Mutating a minibinder against a bacterial DNA ligase

Let's begin with a methionine. It sits on a helix of our target, the non-homologous end-joining DNA ligase from Burkholderiales, in a hydrophobic patch bordered by charged residues. Facing it is a 79-residue minibinder.

Here is the target: MALPGVAAELPPSLKPQLASLVDGVPRHGEDWLYEVKFDGYRMLARVEGSRVQMFTRNGHDWSSKVPHLVTSIQQLNIPSAWIDGEIVVLADNGVPSFQALQNAFDGKRTSNIIFYAFDLPFVAGRDIRGEPLHLRRELLSQLLATRQDDHIRFSEAFCAAPSDLIASACRMGLEGIMAKRQSARYVSSRTDDWVKIKCAQRQEFVIVGYTAPKGGARWLWRAIAGRT

And here is the starting binder: SKREEIKREFEKIIEEASPSLAVFLKMALEPGMYLLRRAKSEEKERRIKKGMIKNLRAFEPKSEKDRELVEEFIRILES

Every structure and outcome we discuss is a computer prediction, with nothing measured at the bench. Each round mutates the current lead, the best binder so far.

Round 1. We start with V23F+K44H. Val23, on binder helix 2, rests against target Phe158 and Ala160, while Lys44, on helix 3, forms a salt bridge with target Asp92. The pair scores below the starting design. Phe23 touches the target's Tyr34, Phe158 and Leu165, and His44 hydrogen-bonds to Asp92. Either extra bulk or the lost charge pairing could be responsible.

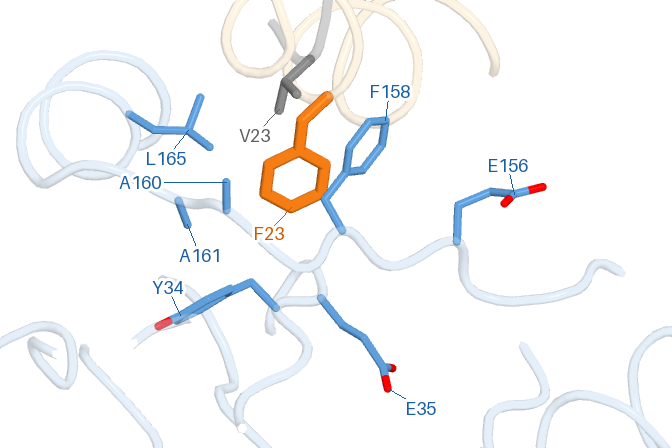
V23F near target Tyr34, Phe158, Ala160 and Leu165, with the old side chain gray, the new one orange and target residues blue. Dashes in these pictures mark polar contacts in a single prediction; the text goes by what most predictions agree on, which may be fewer bonds.

Round 2. Next comes L35H+E60I. Leu35 lies against target Leu90 and Asp92, and Glu60, in a binder loop, pairs with target Arg171. This variant is predicted to bind far worse. It cannot be placed reliably on the target, so we can only suspect the loss of hydrophobic packing, the salt bridge, or both.

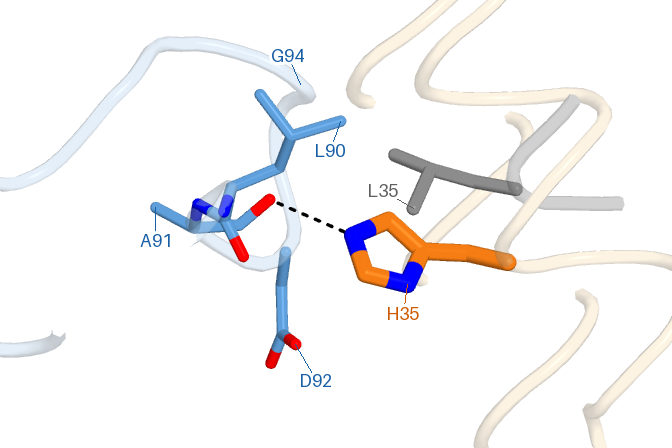
L35H beside target Leu90, Asp92 and Gly94.

Round 3. E30D+R47Y alters two salt bridges, from Glu30 to target Arg153 and from Arg47 to target Asp92. The result scores far below the current lead. The shorter Asp30 keeps its bridge, while Tyr47 touches Asp92 without a complementary charge. Reduced reach and lost charge are both plausible costs.

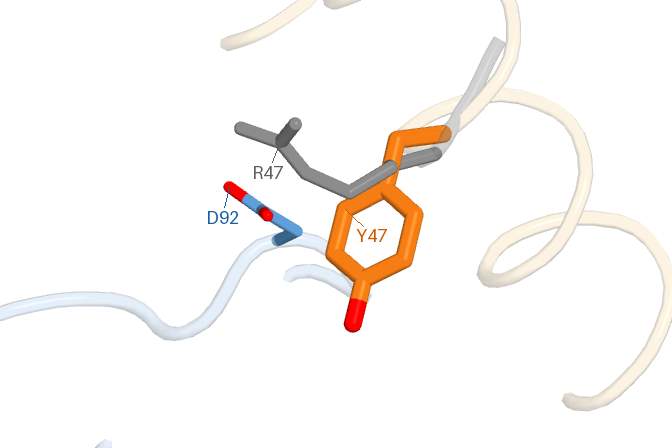
R47Y beside target Asp92.

Round 4. Now consider I6V+A28F. Ile6, on helix 1, has no lasting contact with the target, and Ala28, on helix 2, touches our opening methionine, target Met172. The mutations are predicted to stabilize the complex, and both carry forward. Phe28 reaches target Val36, Leu165, Ala169, Met172, Leu174 and Ile177, while Val6 stays uninvolved. Filling that hydrophobic patch is a likely explanation, though neither mutation is tested alone.

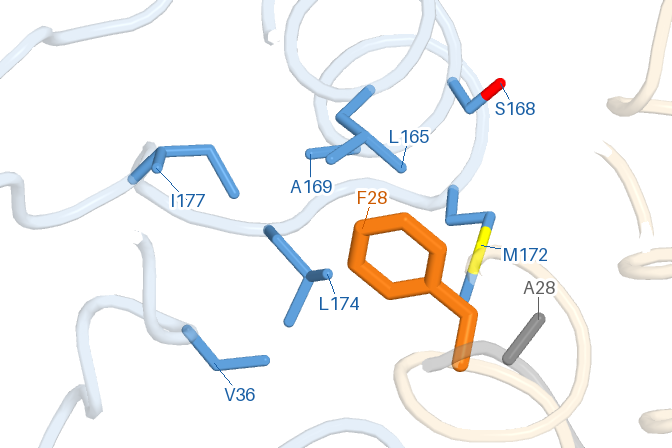
A28F among target Val36, Leu165, Ala169, Met172, Leu174 and Ile177.

Round 5. F24M replaces a helix 2 ring that leans on target Ser168 and Met172. It scores above the current lead and takes its place. Met24 lies against target Pro162, Asp164 and Leu165, and binder Ser20 and Val23 also pick up Pro162. A flexible side chain may let this end of the helix settle more comfortably.

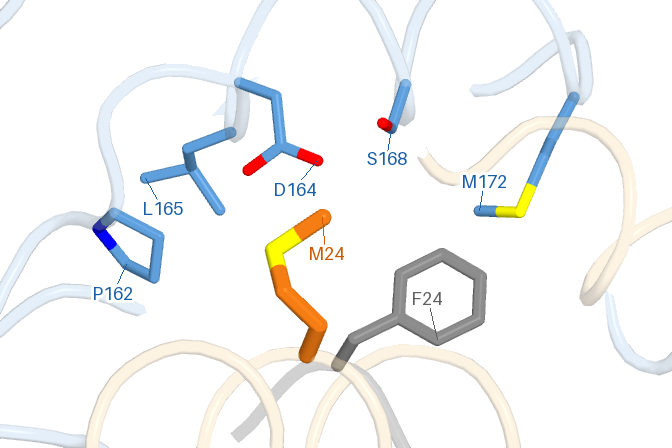
F24M with target Pro162, Asp164, Leu165, Ser168 and Met172.

Round 6. In L35I+E60N, we change Leu35, which touches target Leu90 and Asp92, and Glu60, which pairs with target Arg171 and hydrogen-bonds through its backbone to Asp164. Predicted binding is much worse. The binder shifts, and although Ile35 keeps both neighbors, Asn60 only grazes Arg171. The missing charge is a suspect, but so is isoleucine's branching within a helix.

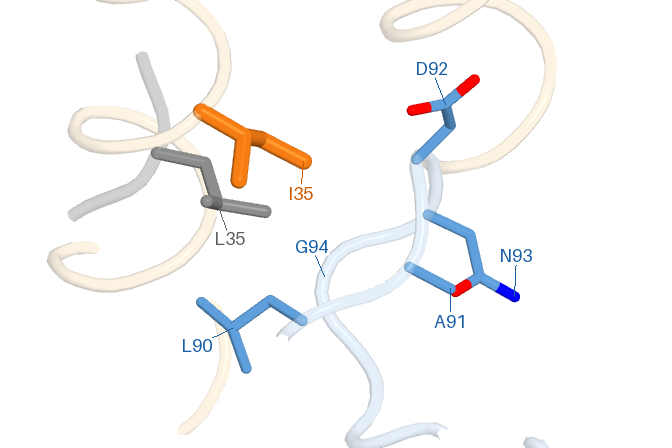
L35I beside target Leu90, Asp92 and Asn93.

Round 7. Take F28L+R38K. Phe28 covers the patch around target Met172, while Arg38 hydrogen-bonds to target His151 and the backbone of Asp150. The variant scores about level with the current lead, which stays. Leu28 still reaches target Leu165, Ala169 and Met172, and Lys38 touches Asp150 without either hydrogen bond. Apparently neither the ring nor those bonds are essential, unless the two changes offset each other.

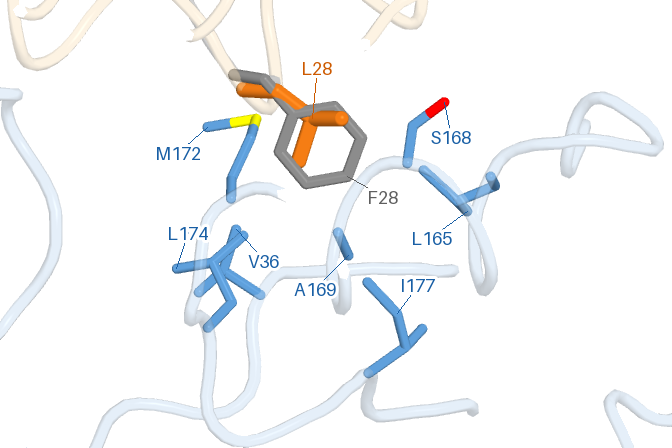
F28L among target Leu165, Ser168, Ala169 and Met172.

Round 8. M27I+F28M changes two neighbors. Met27 spans target Tyr34, Glu35, Val36, Phe158 and Leu165, and Phe28 fills the adjoining Met172 patch. Together the mutations are predicted to destabilize the complex severely. Ile27 retains only Val36 and Phe158, and Met28 only Met172. Being hydrophobic seems insufficient here without a suitable shape.

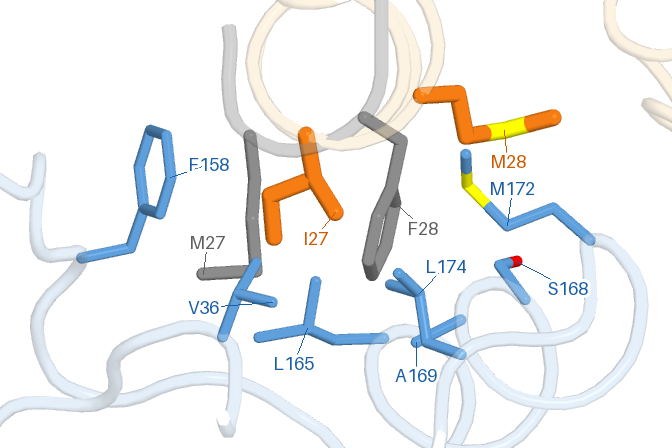
M27I+F28M with target Val36, Phe158, Leu165 and Met172.

Round 9. With K26I+M27F, we replace Lys26, which rests on target Phe158, and Met27, which lies among target Val36, Phe158 and their neighbors. This design scores far below the current lead. Phe27 keeps the methionine's partners, while Ile26 moves to target Glu156, Leu220 and Ile224. The contacts don't readily explain so large a drop.

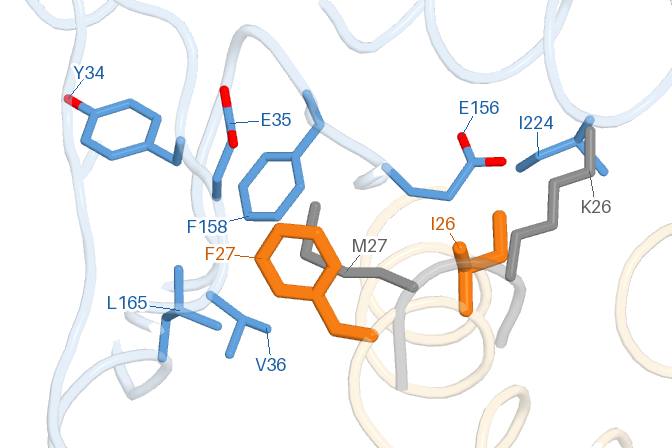
K26I+M27F with target Val36, Glu156, Phe158, Leu165 and Ile224.

Round 10. S20L enlarges a small, polar helix 2 residue that touches target Pro162. The mutant is predicted to bind much worse. Leu20 adds target Asp164, but binder Met24 leaves its partners for target Ser168, Ala169 and Met172. The bulk may disturb the packing one turn along the helix.

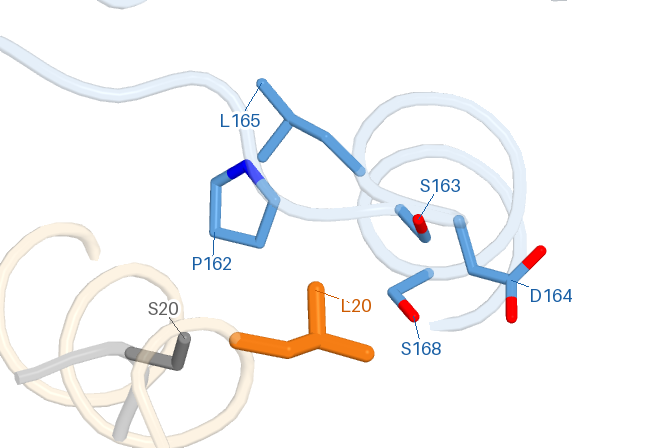
S20L near target Pro162, Asp164 and Leu165.

Round 11. We turn to Y34T+R47L. The binder's Tyr34 nestles against target Leu90, Ile114, Asp150 and Arg153 and hydrogen-bonds to the Asp150 backbone, while Arg47 pairs with target Asp92. The prediction is a strongly destabilized complex. The binder moves, Thr34 keeps just a hydrogen bond to Arg153, and Leu47 scarcely reaches Asp92. Losing the ring's broad surface and losing the salt bridge could each contribute.

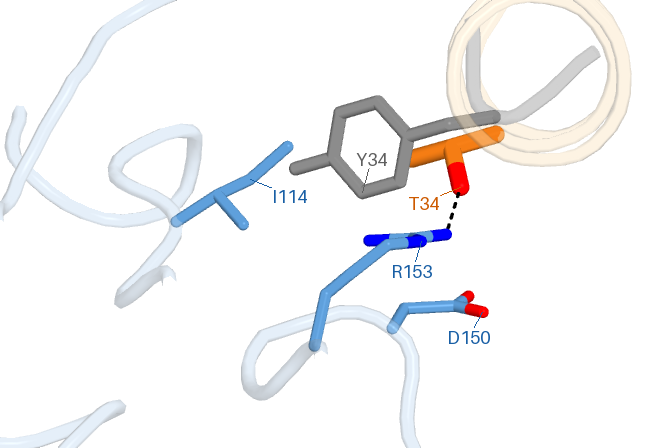
Y34T with target Ile114, Asp150 and Arg153, the old binder overlaid on the new pose.

Round 12. Y34N+R37T replaces that same tyrosine along with Arg37, whose positive charge sits close to target Arg153. The pair scores far below the current lead. No dependable arrangement emerges, so we have no contacts to read. Any relief from repulsion is perhaps outweighed by losing the ring.

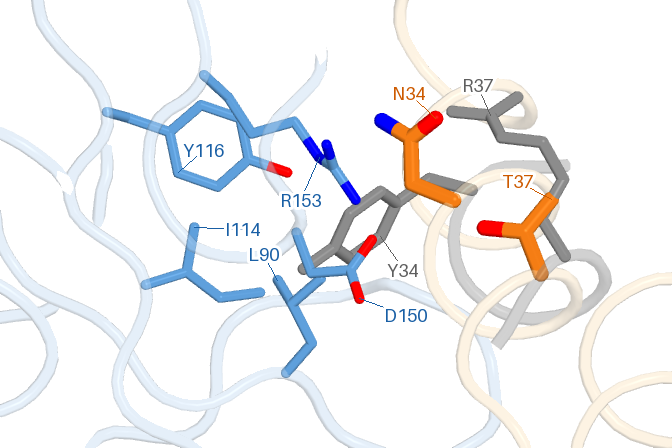
Y34N+R37T with target Leu90, Ile114, Asp150 and Arg153.

Round 13. S20F puts a ring where serine meets target Pro162. It is predicted to bind far worse. Phe20 contacts target Phe158, Asp164 and Leu165, but the binder shifts, and its Val23 and Met24 both lose Pro162. As with leucine, a large residue here seems to unseat its neighbors.

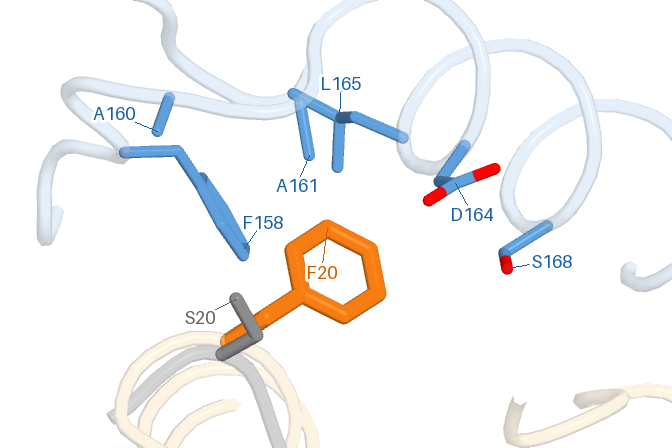
S20F with target Phe158, Asp164 and Leu165, the old binder overlaid on the new pose.

Round 14. In P31T+E60H, the outgoing Pro31 touches target Gly94, and Glu60 pairs with target Arg171. These mutations are predicted to destabilize the complex greatly. In the repositioned binder, Thr31 gains target Leu90 and a hydrogen bond to the Gly94 backbone, while His60 touches Arg171 without a salt bridge. Lost charge would fit all three Glu60 replacements, but each comes with another mutation.

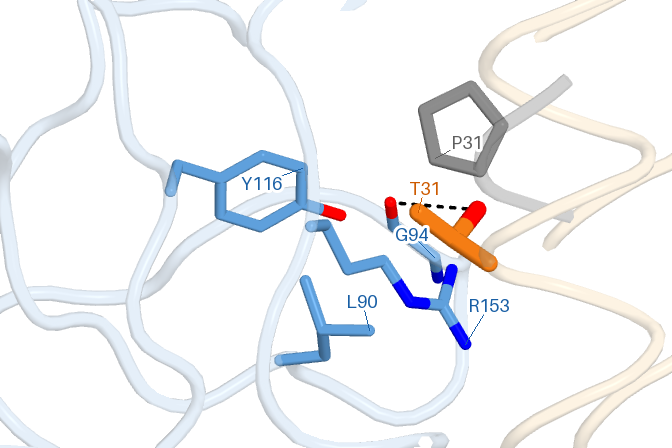
P31T near target Leu90, Gly94, Tyr116 and Arg153.

Round 15. E9M+L29R changes Glu9 on helix 1 and Leu29 on helix 2, neither of which consistently touches the target. The variant scores above the current lead, and both mutations are kept. Met9 remains out of contact, while Arg29 forms a salt bridge with target Glu156, and the binder shifts. The new charge pair plausibly helps, though its effect isn't isolated.

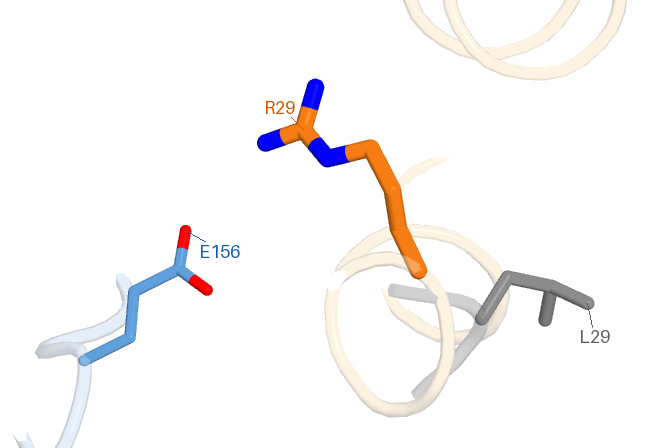
L29R beside target Glu156.

Our best design therefore carries I6V+E9M+F24M+A28F+L29R, and it is predicted to bind far better than the start, with a confidently modelled interface.

Here is its sequence: SKREEVKRMFEKIIEEASPSLAVMLKMFREPGMYLLRRAKSEEKERRIKKGMIKNLRAFEPKSEKDRELVEEFIRILES

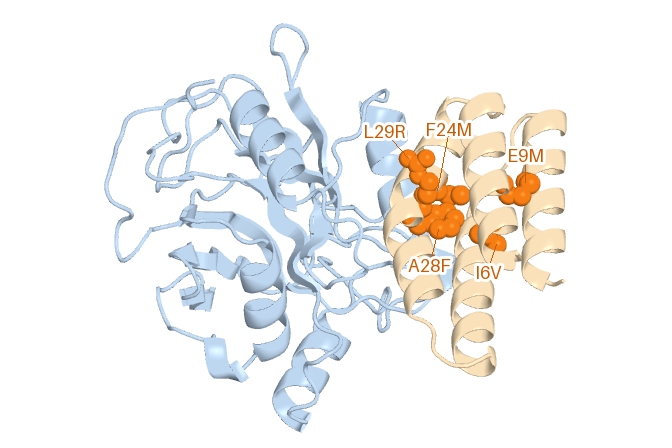
The whole final complex, with the target pale blue, the binder pale orange and side chains that differ from the start as orange spheres.

So what does this target want? The predictions favor a helix 2 that lays hydrophobic side chains across target Phe158, Leu165 and Met172. On the binder, that means valine at 23, flexible methionines at 24 and 27, and phenylalanine or perhaps leucine at 28. In the final arrangement Met27 covers much of this patch, while Phe28 touches only Met172. Farther along, binder Pro31, Tyr34 and Leu35 cover the surface around target Leu90 and Ile114.

Around the edges, the predictions favor complementary charges, with binder Arg29 facing target Glu156 and binder Glu30 facing target Arg153. They argue most directly against bulk at binder position 20, where serine ends up hydrogen-bonded to target Asp164. On the evidence of paired mutations, they also discourage shrinking the binder's Tyr34 or replacing its Met27, Leu35, Arg47 or Glu60, although the last two make no steady contact in the final complex.